Fitting a nanobody to a Halomonas anti-anti-sigma factor

One glutamate stands out at this site on an anti-anti-sigma factor from Halomonas: it projects from a helix and holds the starting nanobody's backbone with hydrogen bonds. Every structure and binding effect here is computed, not measured.

Target sequence: MTRLLSLSQLSLKASQNTLCVTGDVGMDAAAELAAAGKKWLQATEQRDVAFDFNGVHKASSAVISVLFEWMRTCQSRSITVNAVTLSAPLERLALLSEIESLIHPPTLAR

Starting nanobody: QVQLVETGGGLVQPGGSLRLSCTASGFKFEYYATTWYRQAPGKQRELVAVIFAADGETNYTDSVRGRFTISRDNTKNMVYLQMNSLKPEDTAVYYCNVILGGSWGQGTQVTVSS

Structure prediction before any mutation:
Amino acid sequence: MTRLLSLSQLSLKASQNTLCVTGDVGMDAAAELAAAGKKWLQATEQRDVAFDFNGVHKASSAVISVLFEWMRTCQSRSITVNAVTLSAPLERLALLSEIESLIHPPTLAR
Amino acid sequence: QVQLVETGGGLVQPGGSLRLSCTASGFKFEYYATTWYRQAPGKQRELVAVIFAADGETNYTDSVRGRFTISRDNTKNMVYLQMNSLKPEDTAVYYCNVILGGSWGQGTQVTVSS
């Protein structure tokens, strides 16, 4: 198990092919979390990965944004995401975000 | 990448029933919130039902509540949509999906018509 990020209320660890997030992902910490996981995903030789957010109990749009950034990184590197484990509040927020995307497709400035 | 295959659609008279099935390649449904969506011609895809992985709870859009039931059989790696008391406005292509699944399959056509 490798610690990739350790903040006062948040940790990111890598265990084999799994990125494990525990704690509170506030607005300021979300960017650091996204970057740390992306760096690991860009360097890994793993062809499949998993994301474990079961230790994140507060649902926020910041957490959903981190998830999407990591999913996009995996897509760009042809890494298969085998599992995404969410806490109950995060599952509901992720579903809401998916429904909103179907009704109001995002206008992406890239 | 998740691949999902929908089956069980068909032509049925108003008031009839159908049971849709969803199967997956290379993973197990018990780890994912799984959804059914539908899309009628010229309309947006809309959520029909969800079964949550973390707590097993279900929810439905108002127009199908009481008539449709989503369920999961982990021993068969299957997700189902039981559709009772079908109405012409239920006519659509039905899709199963998982949260963060990435892509849509071809779906299964349900037609409710005299």
């Amino acid at each position: 198990m490798t610690r990739l990020l350790s903040l006062s209320q948040l940790s990111l660890k890598a265990s084999q092919n799994t990125l494990c997030v525990t704690g509170d992902v506030g607005m300021d910490a979300a960017a650091e979390l996204a970057a740390a996981g992306k760096k690991w995903l860009q360097a890994t030789e793993q062809r499949d990965v998993a994301f474990d957010f079961n230790g994140v109990h507060k649902a926020s749009s910041a957490v959903i944004s981190v998830l999407f950034e990591w999913m996009r990184t995996c897509q760009s590197r042809s890494i298969t995401v085998n599992a995404v484990t969410l806490s109950a509040p995060l599952e509901r927020l992720a579903l809401l975000s998916e429904i909103e995307s179907l009704i109001h497709p995002p206008t992406l400035a890239r | 990448q998740v691949q999902l295959v929908e089956t069980g659609g068909g032509l049925v008279q108003p008031g009839g029933s159908l049971r849709l099935s969803c199967t997956a390649s290379g993973f197990k449904f018990e780890y994912y919130a799984t959804t059914w969506y539908r899309q009628a011609p010229g309309k947006q895809r809309e959520l029909v039902a969800v079964i949550f992985a973390a707590d097993g709870e279900t929810n439905y859009t108002d127009s199908v509540r009481g008539r449709f039931t989503i369920s999961r059989d982990n021993t068969k790696n299957m997700v189902y949509l039981q559709m009772n008391s079908l109405k012409p406005e239920d006519t659509a292509v039905y899709y199963c999906n998982v949260i963060l699944g990435g892509s849509w399959g071809q779906g299964t056509q349900v037609t409710v018509s005299s």

Numbering runs sequentially along each chain, with no antibody scheme. The glutamate is target Glu91, which bonds to the backbone of binder Ala33, Ala53 and Ala54. Its helix also presents Arg92, Leu95 and Glu98, with Leu67, Phe68 and Val84 nearby. Each step makes swaps in the running best, initially the starting nanobody.

What is the verdict on A33R? The prediction is strongly detrimental. Binder Ala33, in CDR1, sits against target Glu91, whereas the arginine variant finds no reliable binding arrangement. Opposite charges might attract, but this spot probably lacks room for a long side chain.

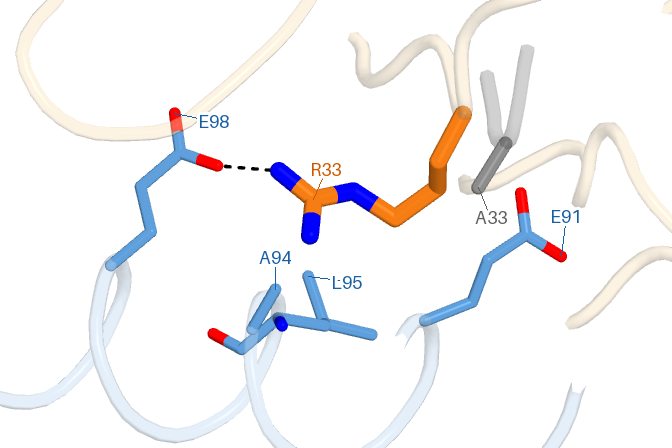
A33R beside target Glu91 and Leu95, with the old side chain gray, the new one orange and target residues blue. Throughout, dashed lines are the polar contacts of just the one model drawn; the description keeps to bonds found in a majority of the models.

Does binding rise after Y32H, T35V and I99T? No, it is predicted to fall. Binder His32 loses the tyrosine's hydrogen bonding to the backbone of target Asn82 and Ala83, while Val35, like the threonine, only grazes target Leu95. In CDR3, Thr99 gives up target Ala94. A smaller, more polar residue may cover this helix poorly, though the swaps cannot be separated.

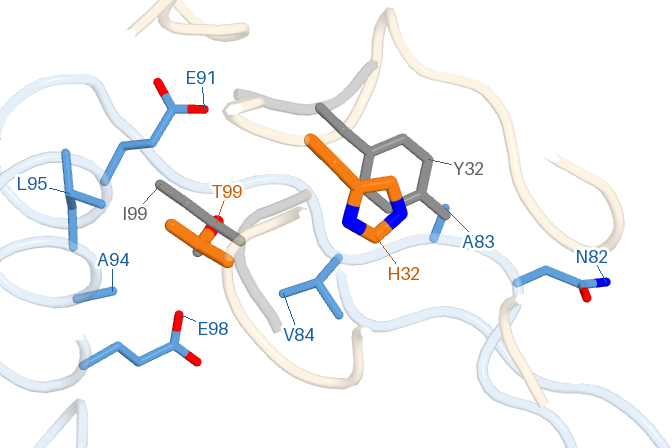
Y32H and I99T near target Ala83, Val84, Ala94 and Leu95.

Should Y32F, F52W and L100F together count as a gain in binding? No, the computed effect is about neutral. Binder Phe32 trades hydrogen bonding for contact along target Asn82 to Val84, Trp52 keeps its predecessor's partners, and Phe100 adds target Met71. The binder's framework loses contacts with target Glu98, Ile99 and Leu102, so gains and losses may cancel.

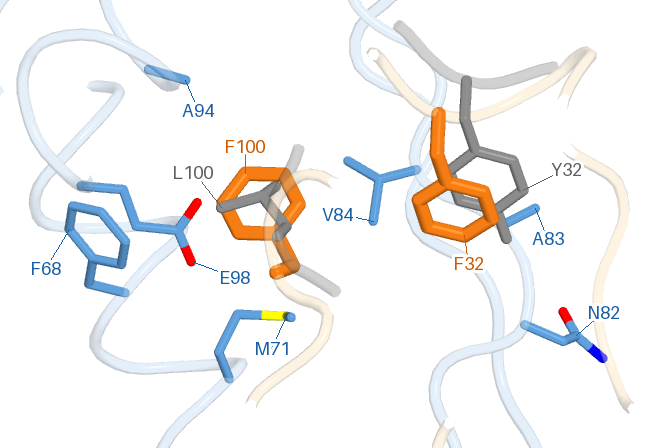
L100F and Y32F near target Phe68, Met71, Ala83 and Val84.

Where does the variant with T35V, V50T and L100A stand? It is predicted to be far behind the running best, and no dependable complex emerges. Binder Leu100 lies against target Leu67, Phe68 and Val84, a hydrophobic patch that alanine could hardly fill. Threonine at binder position 50 also brings a hydroxyl toward target Leu95, and either change could hurt.

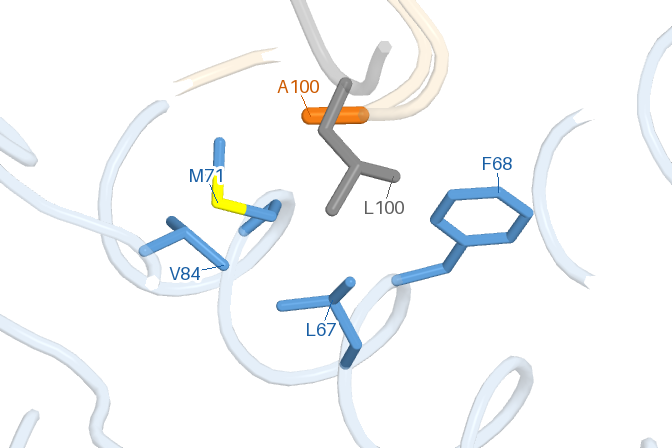
L100A beside target Leu67, Phe68, Met71 and Val84.

Which binds more strongly, F52W alone or the running best? The running best does, by prediction. In CDR2, either ring rests on target Glu91, Arg92 and Leu95. With tryptophan, binder Thr35 gains contact with that leucine, but binder Ala33 and Tyr37 lose their hydrogen bonds and Leu47 leaves target Ile99. The larger ring may shift how the nanobody sits.

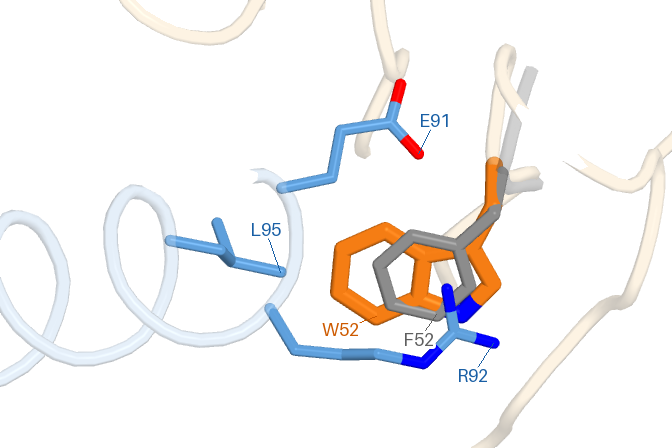
F52W against target Glu91, Arg92 and Leu95.

What is the verdict on Y31L, F52W and A53D? They are computed to be very detrimental, leaving no credible bound structure. Binder Tyr31 only brushes target Val84, but the backbone of binder Ala53 bonds to target Glu91. An aspartate there plausibly sets one negative charge against another, although it is not tested alone.

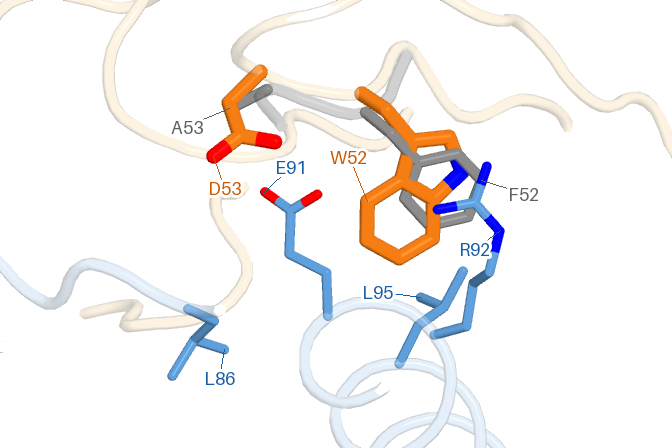
F52W and A53D near target Glu91 and Arg92, with the variant overlaid on the earlier design's pose.

Does binding rise after G101L? No, predicted binding stays roughly flat. Binder Gly101 has no lasting partner, and leucine merely skims target Met71, probably burying little surface. Target Glu98 exchanges its hydrogen bonds to binder Tyr37 and Asn97 for one to the backbone of binder Leu100.

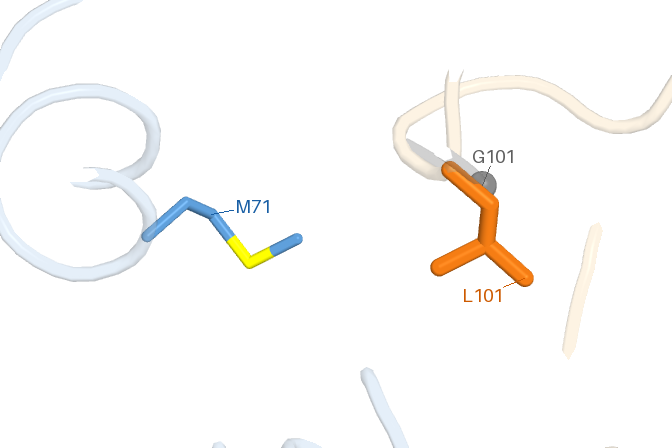
G101L beside target Met71.

Should F52W, I99L and G101K count as a gain in binding? Yes, the variant is predicted to gain, and it becomes the running best. Binder Trp52 keeps the same partners, Leu99 adds target Glu98 to Ala94 and Leu95, and Lys101 lightly touches target Val81. Glu98 again switches to the backbone of binder Leu100. Since tryptophan alone is unfavorable, the benefit probably comes from the CDR3 swaps or from the combination.

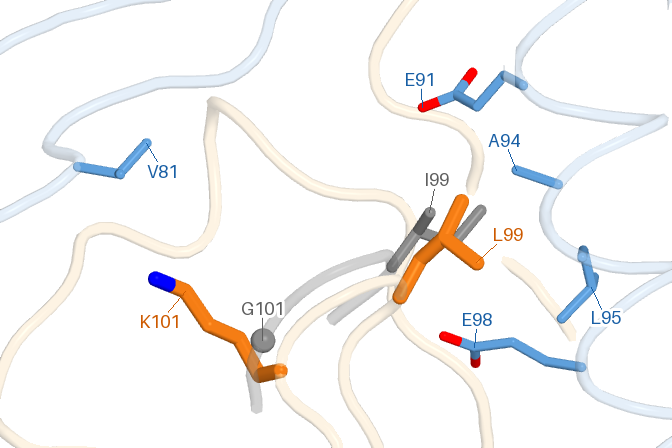
I99L and G101K near target Val81, Ala94, Leu95 and Glu98.

Where does the variant with W52Y, A54D and L100G stand? It falls far behind in the prediction, without a trustworthy pose. Glycine removes the binder side chain that covers target Leu67, Phe68, Met71 and Val84. Aspartate replaces binder Ala54, which lies against target Ala88 and bonds to Glu91, so repulsion may add to the damage. The tyrosine's share is unknown.

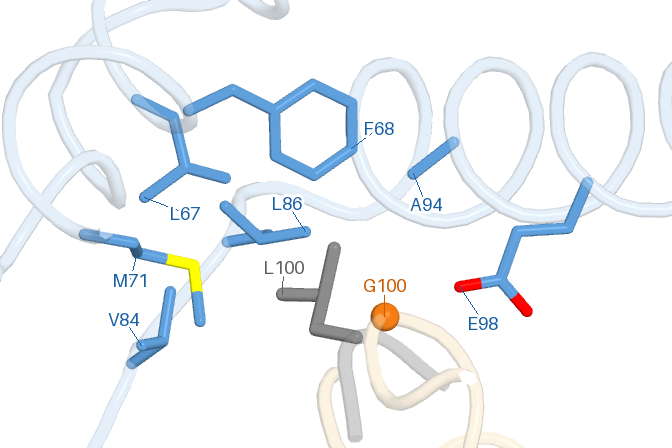
L100G near target Phe68, Met71 and Val84, with the variant overlaid on the earlier design's pose.

Which binds more strongly, the variant with G26Y, Y32F and L100F or the running best? The variant is predicted to be stronger, and all three swaps carry forward. Binder Phe100 retains the leucine's partners and reaches target Leu86 and Ala94, suggesting a fuller fit to the hydrophobic patch. Binder Phe32 adds target Asn82, while Tyr26 just brushes target Thr80 and Asn82. The two phenylalanines were part of a neutral variant earlier, so their surroundings may matter.

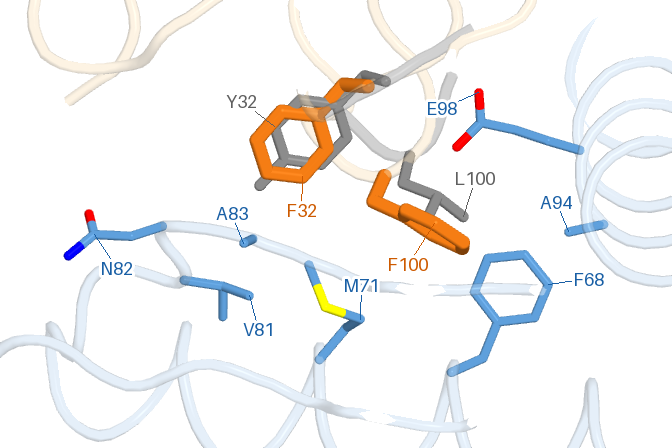
L100F and Y32F near target Phe68, Met71, Asn82 and Ala94.

What is the verdict on Y26W, Y31V and F100L? The modelled effect is severely detrimental. Binder Leu100 falls short of target Val84, Leu86 and Ala94, and binder Phe32 slips off target Asn82 and Ala83. Trp26 stays peripheral, and Val31 still meets target Ala83. Losing the ring at binder position 100 is a likely cause, though not an isolated one.

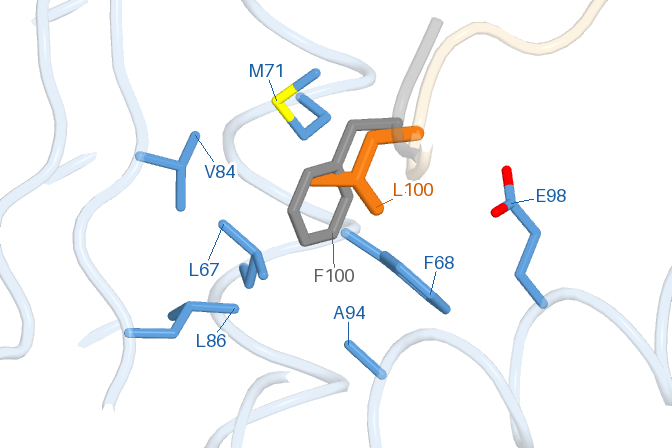
F100L among target Leu67, Phe68, Val84, Leu86 and Ala94.

Does binding rise after F32Y? No, it is expected to fall. The restored hydroxyl bonds to the backbone of target Asn82 and Ala83, but the ring loses its close fit against Asn82. Binder Ala33 regains its bond to target Glu91, while binder Ala54 loses some contact there. New hydrogen bonds need not pay, perhaps because polar groups must shed water to form them.

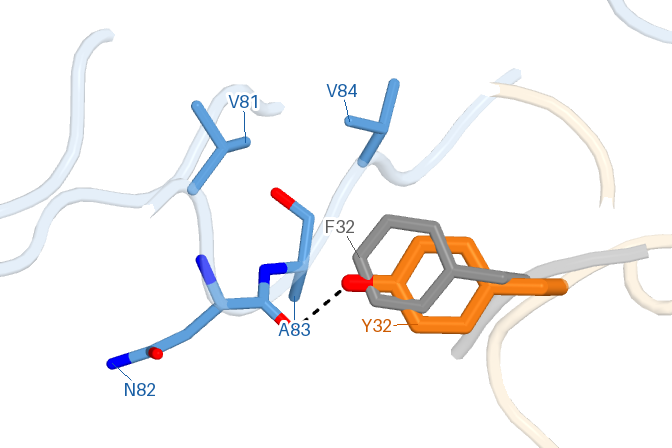
F32Y beside target Val81, Asn82, Ala83 and Val84.

Should F32G, D55Y and F100V count as a gain in binding? No, a large loss is predicted, and the complex cannot be placed with confidence. The binder gives up its ring on target Asn82 to Val84, its ring in the hydrophobic patch and the salt bridge from Asp55 to target Arg92. Any of these could matter.

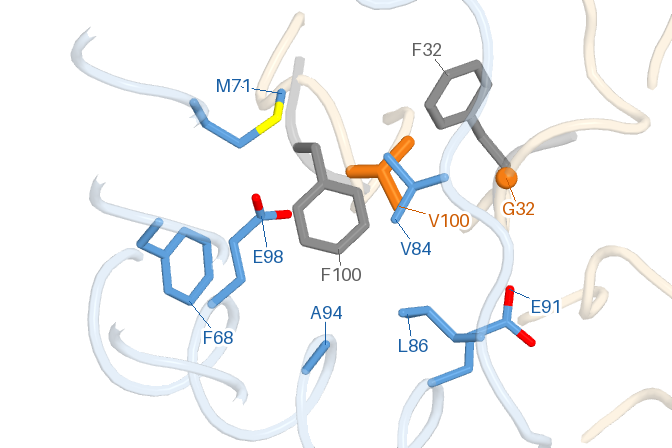
F100V and F32G near target Phe68, Met71 and Val84, with the variant overlaid on the earlier design's pose.

Where does the variant with E57D, N59M and F100V stand? It is computed to trail far behind, again with no settled binding mode. Binder Glu57 and Asn59, in CDR2, only graze target Arg92, whereas binder Phe100 is extensively engaged. Valine's short reach is therefore the likeliest explanation, in line with the alanine and glycine variants.

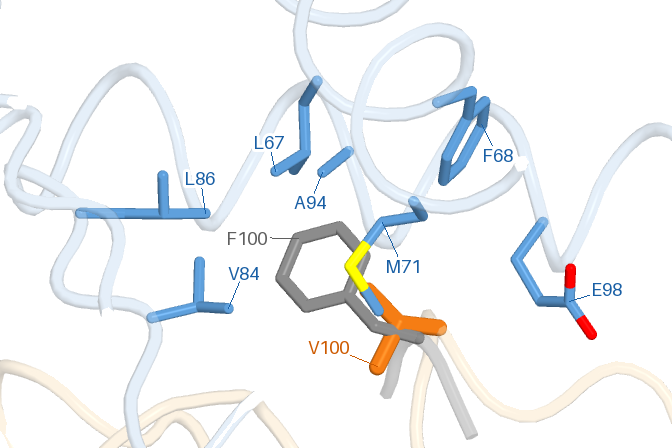
F100V among target Leu67, Phe68, Met71, Val84 and Leu86.

Which binds more strongly, A33L or the running best? The running best does, by a wide predicted margin. Binder Leu33 reaches target Leu95 as well as Glu91, but binder Leu99 loses Leu95, Phe100 loses target Val84, and Ala54 loses some contact with Glu91. As with arginine, extra bulk here seems to crowd the interface.

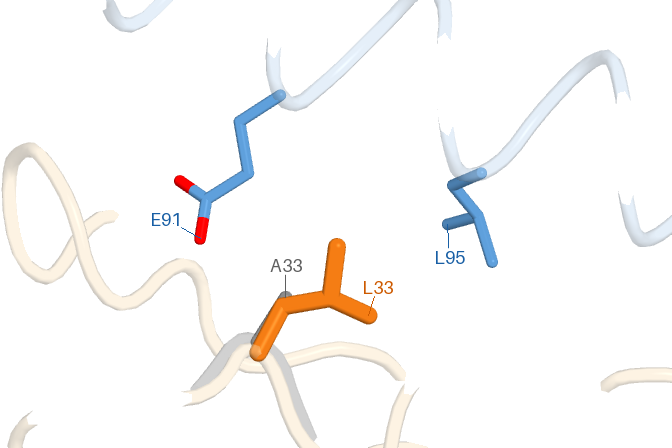
A33L beside target Glu91 and Leu95.

What is the verdict on F29L? It is predicted to be beneficial and is kept. Neither residue at this CDR1 position makes steady contact with the target, so the contacts do not explain the gain. An effect on the loop's shape is possible.

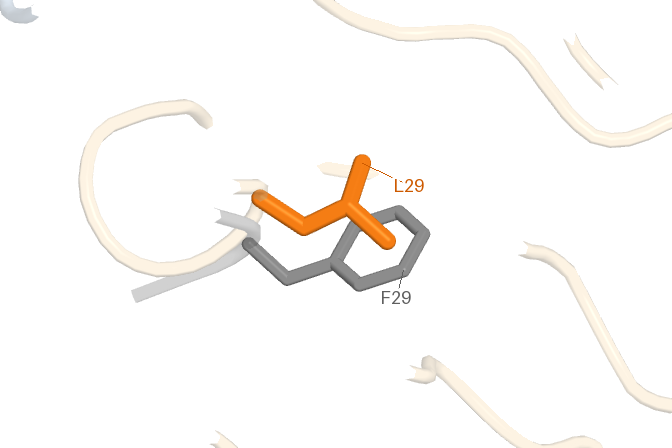
F29L, with no target residue close enough to be drawn.

Does binding rise after L99H? No, the prediction is that it falls. Binder His99 keeps the leucine's partners and adds hydrogen bonds to target Glu98 and the backbone of Ala94 and Leu95. However, binder Ala33 loses contact with target Glu91, and binder Thr35 with Leu95. Together with the threonine variant, this suggests that a nonpolar side chain suits the position better.

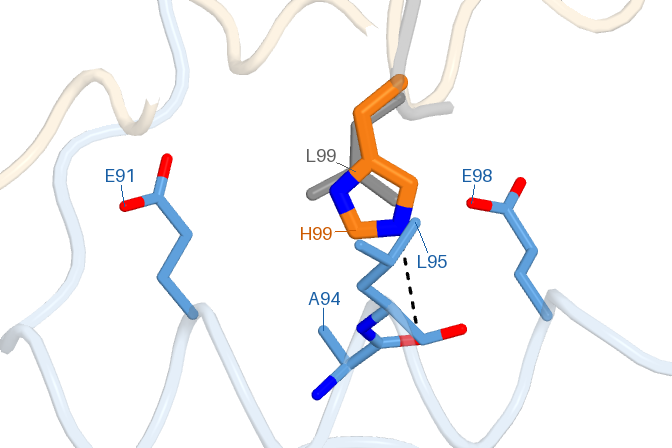
L99H against target Ala94, Leu95 and Glu98.

The best design overall carries G26Y, F29L, Y32F, F52W, I99L, L100F and G101K. It is predicted to bind far better than the start, with a confidently modelled interface.

Final nanobody: QVQLVETGGGLVQPGGSLRLSCTASYFKLEYFATTWYRQAPGKQRELVAVIWAADGETNYTDSVRGRFTISRDNTKNMVYLQMNSLKPEDTAVYYCNVLFKGSWGQGTQVTVSS

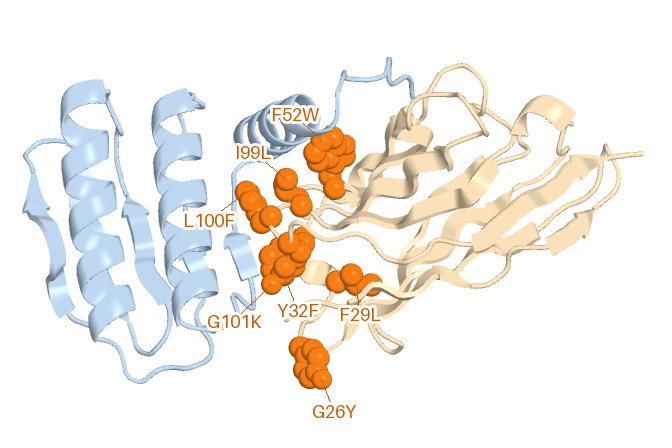
The whole final complex, with the target pale blue, the binder pale orange and side chains that differ from the start as orange spheres.

What does this target want from a binder? The predictions favor a large hydrophobic side chain at binder position 100, with phenylalanine spanning target Leu67, Phe68, Met71, Val84, Leu86 and Ala94. They prefer phenylalanine to tyrosine at binder position 32, against target Asn82 to Val84, and an aliphatic residue such as leucine at 99, over target Ala94 and Leu95. An aromatic ring at binder position 52 covers target Glu91, Arg92 and Leu95, though tryptophan appears in a gain only alongside other swaps.

The favored designs also keep alanines at binder positions 33, 53 and 54 around target Glu91, and binder Asp55 paired with target Arg92. The predictions argue against bulk at binder position 33 and polar residues at 99. Less directly, since these swaps come only in groups, they discourage small side chains at 100 and acidic ones at 53 or 54.